User: The target is a phage head-tail joining protein from Pseudonocardiaceae.

Target sequence: MWWVVVEEQRGGGEARTWSVTETKPAGGDREHADEVARRLAFGHRPVHPASVEERKVLRVGEGYLVIATGRTGSGHFRVTLGETVAEPA

Starting nanobody, numbered sequentially along the chain: EVQLQASGGGLVQAGGSLRLSCAASRSISKFYLMGWYRQAPGKQRELVASIIDIGFKYYPDSVKGRFAISRDNAENTVYLQMNSLKPEDTAVYYCNTITSSGEQFWGQGTQVTVSS

In silico complex, binder last:
């Protein structure tokens, strides 16, 4: 089972933390999961900035780093692929 | 438990069309991913269409432009419109759904046969 994960800063002020904000199952097909990840890199609405005007989408390894610029400043998020790992016996 | 019932298969000549339906026993509005797979004899099951909760649709190159997936939340049904069918599309077609927690459900297959 492939998963698409979004990591970003969440919360406000001193409570801001780097967090997993999305975990989306993408099934067993790797190419499908890659396309879901790409779509999220272009379409995910990040917590910061609240209003996105521009995106820079960078392929980093098998995932994406997205730098978002908006009226409230700039921020970034990561979109990564994960495959479920079975617990050792 | 979610039960999925696939229907709409049959025999069609090359170039023809079929519409498959997948009816769910419970509301599909909570399912994150719904998809259609096919399996021909001696081959691995392959994804041919998917739709996720925000309406994003995926198709592999082998069917892109010919197949269209859609969902009707009011009828708890997912559709696969198959156009310009080729003999290579001959397979048993299965529908599948995955919840946001990763729980999977599979339907029984429906046979699609495309004659030359």
């Amino acid at each position: 089972m492939w998963w698409v994960v979004v990591e970003e800063q969440r919360g406000g002020g001193e409570a801001r933390t780097w967090s997993v904000t999305e975990t989306k199952p993408a099934g067993g097909d790797r190419e499908h999961a890659d396309e879901v990840a790409r779509r999220l890199a272009f379409g995910h609405r990040p917590v910061h900035p609240a209003s996105v005007e521009e995106r820079k989408v960078l392929r980093v390894g098998e995932g994406y780093l997205v730098i978002a610029t908006g009226r409230t400043g700039s921020g970034h998020f990561r979109v990564t692929l994960g495959e479920t790992v079975a617990e050792p016996a | 438990e979610v039960q999925l019932q696939a229907s709409g298969g049959g025999l069609v000549q090359a170039g023809g069309s079929l519409r498959l339906s997948c009816a769910a026993s419970r509301s599909i509005s909570k399912f994150y991913l719904m998809g259609w797979y096919r399996q021909a004899p001696g081959k691995q099951r392959e994804l041919v269409a998917s739709i996720i909760d925000i309406g994003f649709k995926y198709y592999p190159d082998s069917v892109k432009g010919r197949f269209a997936i859609s969902r009707d939340n009011a009828e708890n049904t997912v559709y696969l419109q198959m156009n310009s069918l080729k003999p290579e599309d001959t397979a048993v077609y299965y529908c599948n759904t995955i919840t946001s927690s990763g729980e999977q459900f599979w339907g029984q297959g429906t046979q699609v046969t495309v004659s030359s």

Reply: Every structure and binding effect here is computed, reflecting a prediction model's assessment of the interface rather than a measurement.

User: What does p.Ile28Leu + p.Leu33Met + p.Phe56Leu + p.Ser100Glu do to the nanobody?

Reply: In CDR1, Ile28 has no stable contact, while Leu33 rests against target Ala26 and His32. Phe56 in CDR2 covers target Glu35, Val36 and Arg39, and Ser100 in CDR3 grazes target Trp3 and Pro25. The variant is predicted to impair binding. Met33 adds target Gly27 and Glu100 forms a salt bridge with target Lys24, but Leu56 loses target Glu35. Giving up the broad aromatic ring may outweigh the gains.

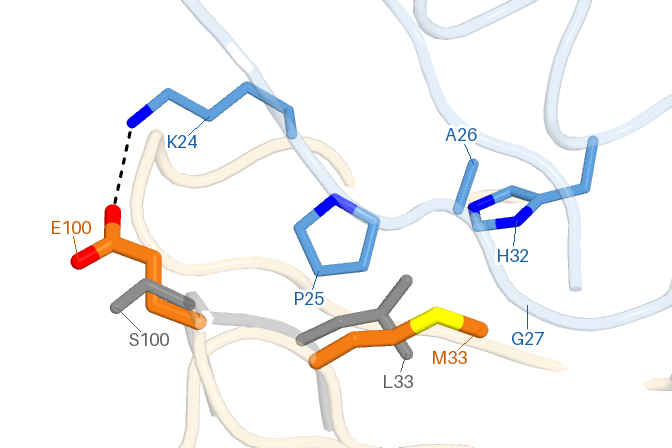
Mutations p.Leu33Met + p.Ser100Glu, old side chains gray and new ones orange, with target Lys24 to Gly27 and His32 in blue. Each close-up shows one of several predicted models, with close polar atoms joined by dashes; the description keeps to bonds found in a majority of the models.

User: And p.Ser50Asn + p.Thr99Pro + p.Ser101Tyr?

Reply: Ser50 hydrogen-bonds to target His32, while Thr99 and Ser101 brush target Pro25 and Trp3, respectively. Binding is predicted to be severely impaired, with no reliable placement of the nanobody. Asparagine may spoil the hydrogen bond, or proline may distort CDR3.

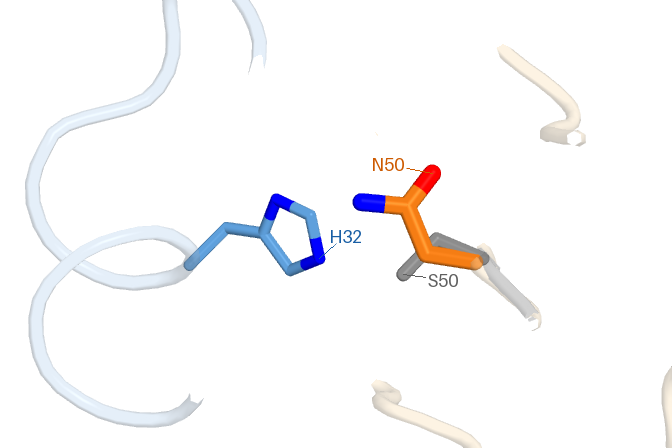
Mutation p.Ser50Asn beside target His32, overlaid on the parent's pose.

User: What about p.Leu33Phe + p.Asp53Ser + p.Ser101Pro?

Reply: Leu33 contacts target Ala26 and His32, Asp53 has no regular partner, and Ser101 skims target Trp3. The prediction is a large impairment of binding. The new contacts are uncertain, though phenylalanine could be too bulky for leucine's place.

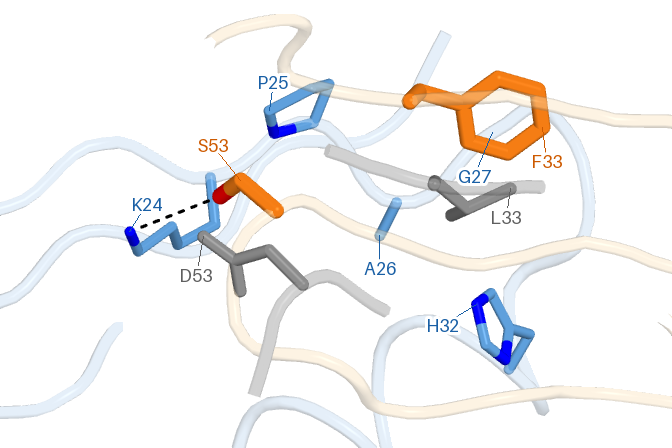
Mutations p.Leu33Phe + p.Asp53Ser with target Lys24 to Gly27 and His32.

User: How does p.Gly55Asp + p.Ser100Asp fare?

Reply: Gly55 makes no lasting contact, and Ser100 lightly touches target Trp3 and Pro25. This pair is predicted to improve binding, and the variant becomes the parent. Asp55 just reaches target Arg39, while Asp100 keeps serine's light contacts. The added negative charges may complement target Arg39 and Lys24, but neither mutation can be credited alone.

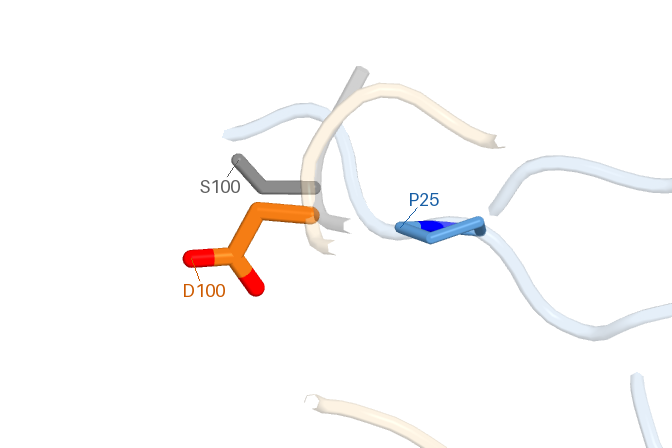
Mutation p.Ser100Asp near target Pro25.

User: What happens with p.Tyr32His + p.Tyr58His?

Reply: Binder Tyr32 lies against target Lys24 and Pro25, and Tyr58 against Glu31, His32 and Glu35 of the target helix. The variant is predicted to impair binding sharply. No dependable pose emerges, perhaps because the smaller, more polar rings cover both patches less well.

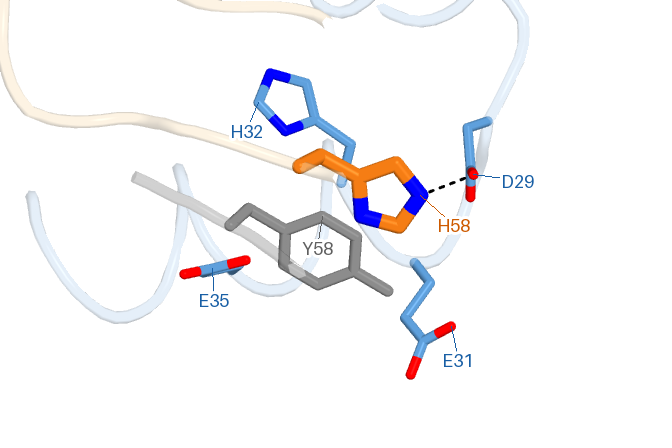
Mutation p.Tyr58His with target Asp29, Glu31, His32 and Glu35.

User: And p.Leu33Tyr + p.Asp55Asn + p.Gly102Ser?

Reply: Leu33 meets target Ala26 and His32, Asp55 grazes target Arg39, and Gly102 skims target Met1, Trp3 and Pro25. Predicted binding is greatly impaired, and the pose is unresolved. An aromatic ring at binder position 33 is again a suspect, alongside the lost charge and the lost glycine.

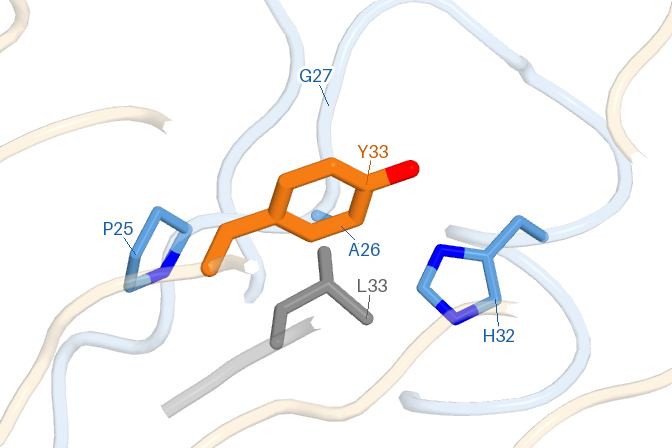
Mutation p.Leu33Tyr beside target Pro25, Ala26, Gly27 and His32.

User: What of p.Ile52Tyr + p.Tyr58Asn + p.Ile98Ser + p.Gln104Trp?

Reply: Ile52 brushes target Val36, and Tyr58 lines the target helix. Ile98 contacts target Met1 and Pro25, with Gln104 also against that methionine. These mutations are predicted to impair binding heavily. The nanobody cannot be placed with confidence; shrinking Tyr58 and Ile98 plausibly removes useful packing surface.

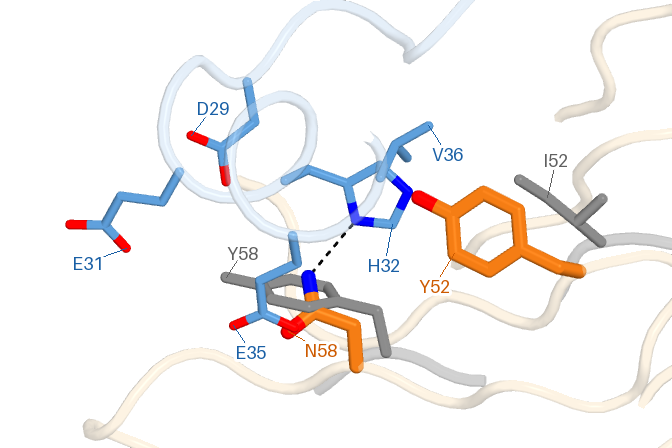
Mutations p.Tyr58Asn + p.Ile52Tyr with target Glu31, His32, Glu35 and Val36.

User: How about p.Ser50Gln + p.Phe56Met + p.Ser101Arg?

Reply: Ser50 hydrogen-bonds to target His32, Phe56 covers target Glu35, Val36 and Arg39, and Ser101 grazes target Trp3. A major impairment of binding is predicted, without a trustworthy pose. Glutamine may be too long for serine's bond, and methionine lacks phenylalanine's flat face.

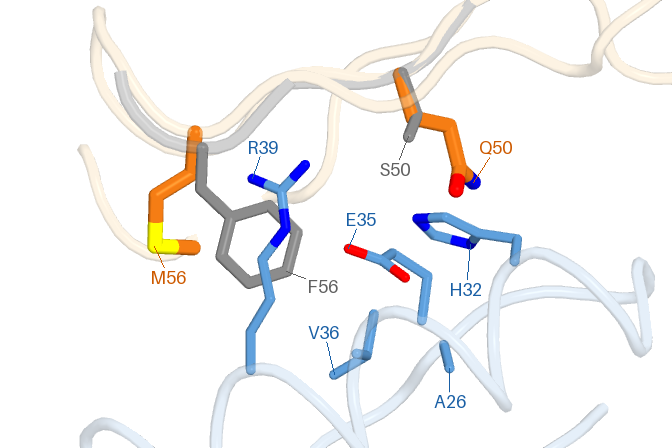
Mutations p.Phe56Met + p.Ser50Gln on the parent's pose, with target His32, Glu35, Val36 and Arg39.

User: What does p.Phe56Gln + p.Thr99Asp + p.Gly102Ser do?

Reply: Phe56 sits on the target helix, while Thr99 and Gly102 both brush target Pro25. The variant is predicted to impair binding badly. Its contacts cannot be read reliably, but a polar glutamine would probably suit target Val36 less well than a hydrophobic ring.

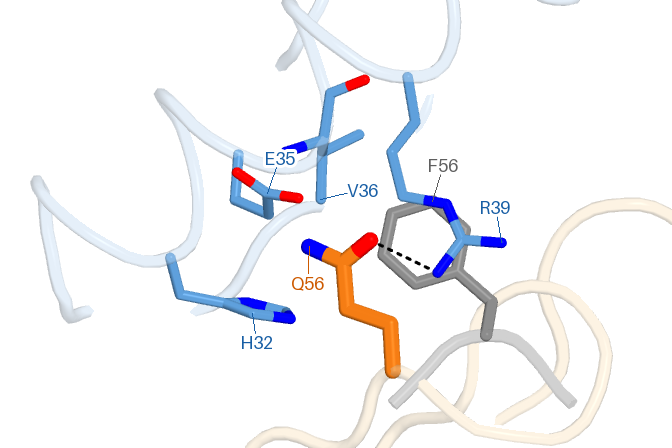
Mutation p.Phe56Gln with target His32, Glu35, Val36 and Arg39.

User: And p.Asp55Glu + p.Phe56Tyr + p.Gly102Leu?

Reply: Asp55 just reaches target Arg39, which Phe56 also contacts, and Gly102 skims target Met1, Trp3 and Pro25. Binding is predicted to be strongly impaired, leaving the pose uncertain. The CDR2 mutations are chemically mild, so leucine crowding the glycine site is plausible, although this variant doesn't isolate it.

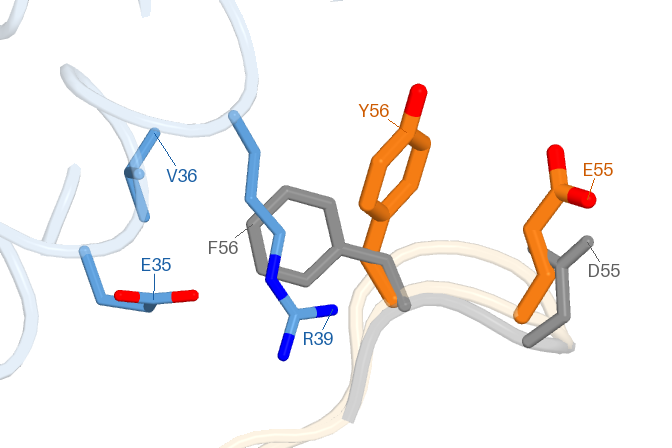
Mutations p.Phe56Tyr + p.Asp55Glu on the parent's pose, with target Glu35, Val36 and Arg39.

User: What about p.Ile52Leu + p.Asp100Glu?

Reply: Ile52 lightly touches target Val36, as Asp100 does target Trp3 and Pro25. Predicted binding is essentially unchanged, so the parent stays. Leu52 grazes target Lys24 instead, and Glu100 keeps aspartate's light contacts. Binder Tyr32 loses its packing against target Lys24 and Pro25, and the contacts don't explain why that costs so little.

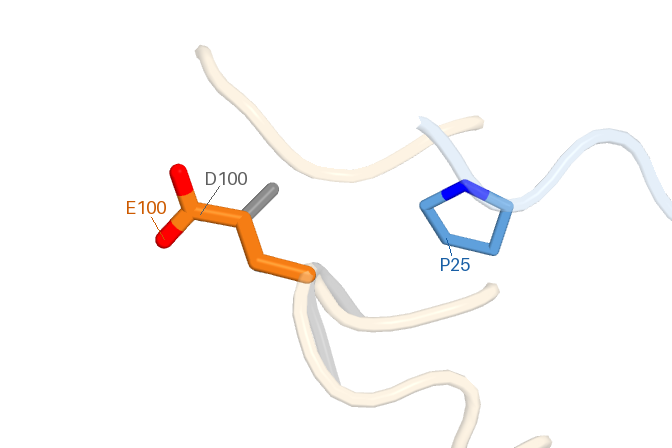
Mutation p.Asp100Glu near target Pro25.

User: How does p.Thr99Phe + p.Gly102Trp fare?

Reply: Both original residues brush target Pro25, and Gly102 also skims target Met1 and Trp3. The pair is predicted to impair binding severely. No clear binding geometry emerges, possibly because CDR3 has no room there for such large rings.

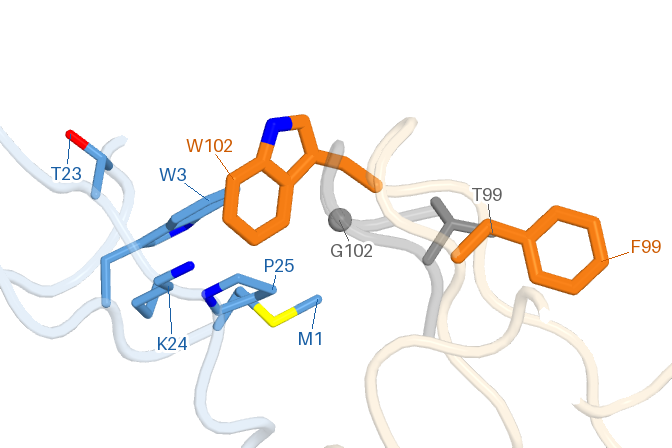
Mutations p.Gly102Trp + p.Thr99Phe on the parent's pose, with target Met1, Trp3 and Thr23 to Pro25.

User: And p.Tyr32Trp + p.Leu33Gln + p.Ile52Val?

Reply: Tyr32 rests on target Lys24 and Pro25, Leu33 meets target Ala26 and His32, and Ile52 grazes target Val36. Binding is predicted to improve, making this the parent. Trp32 keeps tyrosine's packing and hydrogen-bonds to the backbone of target Pro25. Gln33 bonds to the backbone of target Gly27, and framework Tyr37 to that of target Gly28. Val52 settles against target Val36, framework Leu47 shifts from target Asp29 to Gly28, and Ser50 retains only its hydrogen bond to target His32.

Glycines leave a loop's backbone accessible to polar side chains, so the new bonds may explain the gain, though the mutations share the credit.

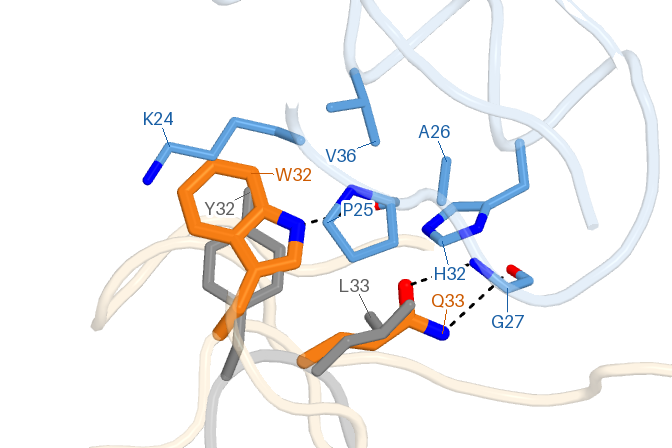
Mutations p.Leu33Gln + p.Tyr32Trp with target Lys24 to Gly27, His32 and Val36.

User: What happens with p.Ser50His + p.Asp100Phe?

Reply: In this parent, Ser50 hydrogen-bonds to target His32 and Asp100 forms a salt bridge with target Lys24. The prediction is greatly impaired binding, with no reliable pose. Phenylalanine cannot make that bridge, and histidine may overfill serine's space.

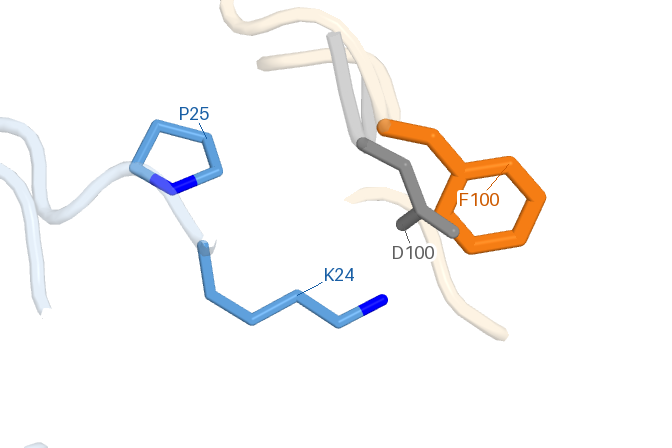
Mutation p.Asp100Phe on the parent's pose, with target Lys24 and Pro25.

User: What of p.Asp55Leu + p.Gly102Val?

Reply: Asp55 now has a salt bridge to target Arg39, and Gly102 still skims target Met1, Trp3 and Pro25. This variant is predicted to impair binding sharply. Its placement is uncertain; the lost charge pair or a branched residue straining CDR3 could be responsible.

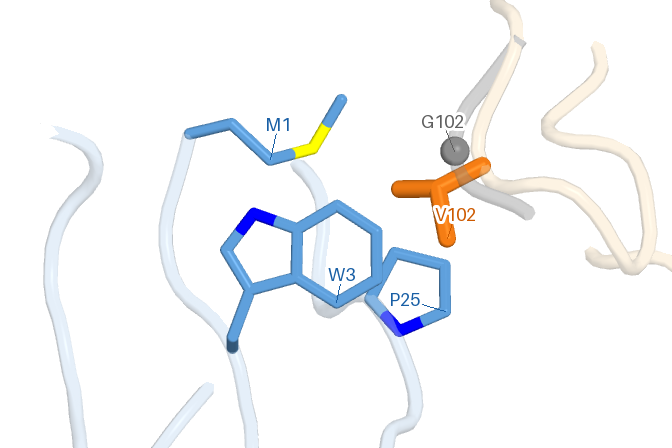
Mutation p.Gly102Val with target Met1, Trp3 and Pro25.

User: How about p.Asp53Glu + p.Thr99Ile?

Reply: Asp53 only grazes target Arg39, as Thr99 does target Pro25. A large impairment of binding is predicted. Glu53 has no stable contact, while Ile99 still brushes the proline. Elsewhere, binder Gln33 and Tyr37 lose their backbone bonds to target Gly27 and Gly28, although Leu47 and Ser50 regain packing against target Asp29 and His32. These peripheral mutations may shift the nanobody enough to disengage the target loop.

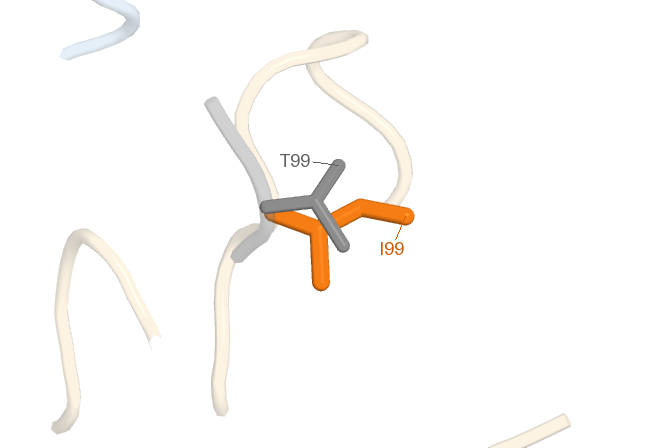
Mutation p.Thr99Ile, with no target residue close enough to draw.

User: And p.Ile28Leu + p.Met34Leu + p.Glu103Arg + p.Gln104Glu?

Reply: Of these, only Gln104 has a steady partner, target Met1. The combination is predicted to improve binding and becomes the parent. Glu104 stays against that methionine, and the other new residues make no lasting contact. Binder Asp53, however, gains a salt bridge with target Arg39. The benefit may be indirect, and it cannot be assigned to one mutation.

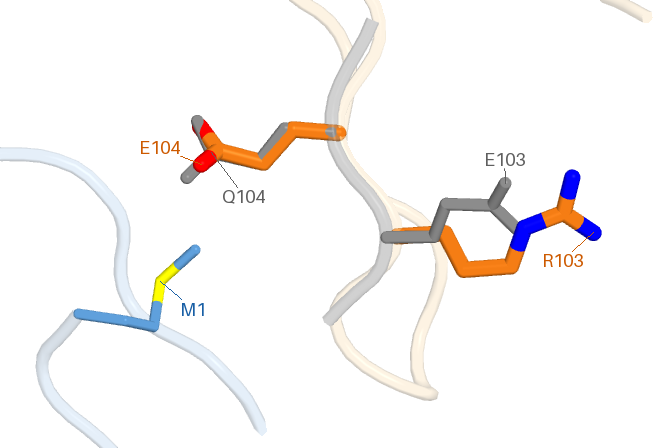
Mutations p.Gln104Glu + p.Glu103Arg with target Met1.

User: What does p.Ser29Thr + p.Lys30Glu do?

Reply: Neither CDR1 residue consistently touches the target. Binding is predicted to stay about the same, and the parent is kept. The replacements also lack steady contacts, which probably explains why even a charge reversal is tolerated.

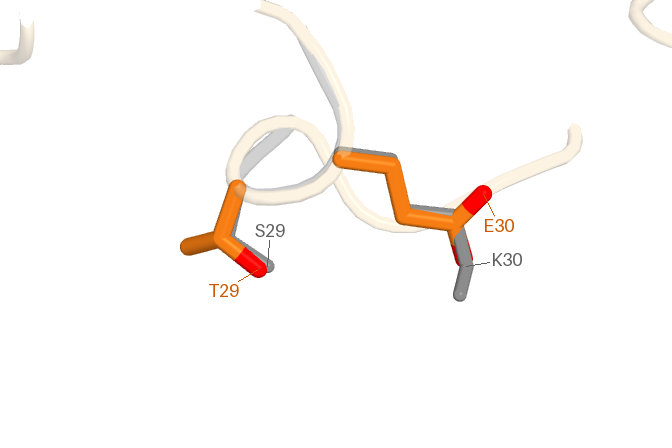
Mutations p.Ser29Thr + p.Lys30Glu, with no target residue near enough to show.

User: What about p.Ser50Leu + p.Asp55Ala + p.Phe56Leu + p.Ile98Phe?

Reply: Ser50 hydrogen-bonds to target His32, and Asp55 pairs with target Arg39. Phe56 contacts target Glu35 and Arg39, and Ile98 target Met1 and Pro25. The variant is predicted to impair binding heavily, with no dependable pose. Leucine and alanine side chains cannot supply those polar interactions, and altered packing may add to the cost.

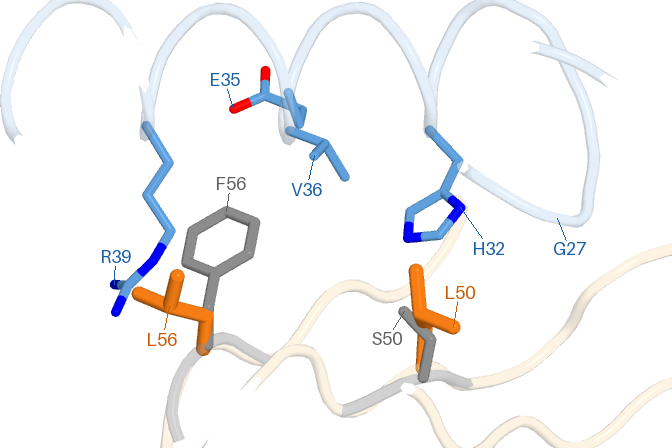
Mutations p.Phe56Leu + p.Ser50Leu on the parent's pose, with target Gly27, His32, Glu35, Val36 and Arg39.

User: Which design comes out best overall?

Reply: It carries p.Ile28Leu + p.Tyr32Trp + p.Leu33Gln + p.Met34Leu + p.Ile52Val + p.Gly55Asp + p.Ser100Asp + p.Glu103Arg + p.Gln104Glu. Together these are predicted to improve binding greatly over the start, with a confidently modelled interface.

Its sequence is: EVQLQASGGGLVQAGGSLRLSCAASRSLSKFWQLGWYRQAPGKQRELVASIVDIDFKYYPDSVKGRFAISRDNAENTVYLQMNSLKPEDTAVYYCNTITDSGREFWGQGTQVTVSS

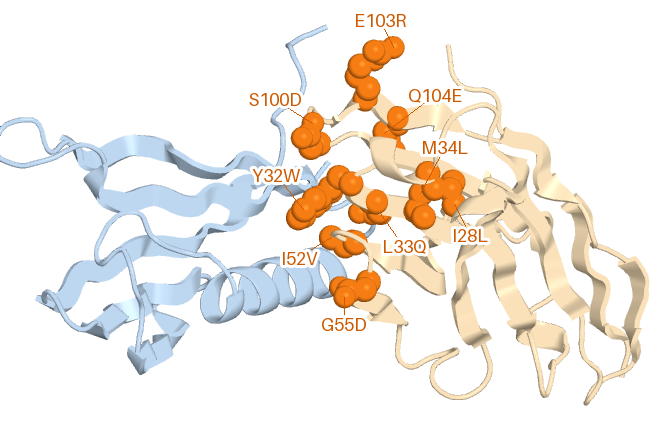
The whole final complex, target pale blue and binder pale orange, with side chains that differ from the start as orange spheres.

User: What does this target want from a binder?

Reply: Along the target's strand and loop, from Lys24 to Gly28, the predictions favor side chains that both pack and hydrogen-bond to backbone: binder Trp32, Gln33 and Tyr37. Against the target helix, they favor aromatic Phe56 and Tyr58, aliphatic Leu47 and Val52, and a small Ser50 bonding to target His32. Acidic residues suit the target's positive charges, with binder Asp53 and Asp55 at target Arg39 and binder Asp100 at target Lys24. Binder Ile98 and Glu104 cover target Met1.

The predictions disfavor enlarging binder Ser50, putting an aromatic ring at position 33, or replacing Phe56 or Tyr58. They also disfavor changing Thr99, Ser101 or Gly102 in CDR3, despite their faint contacts. Every variant combines mutations, so these preferences are inferred from patterns across variants.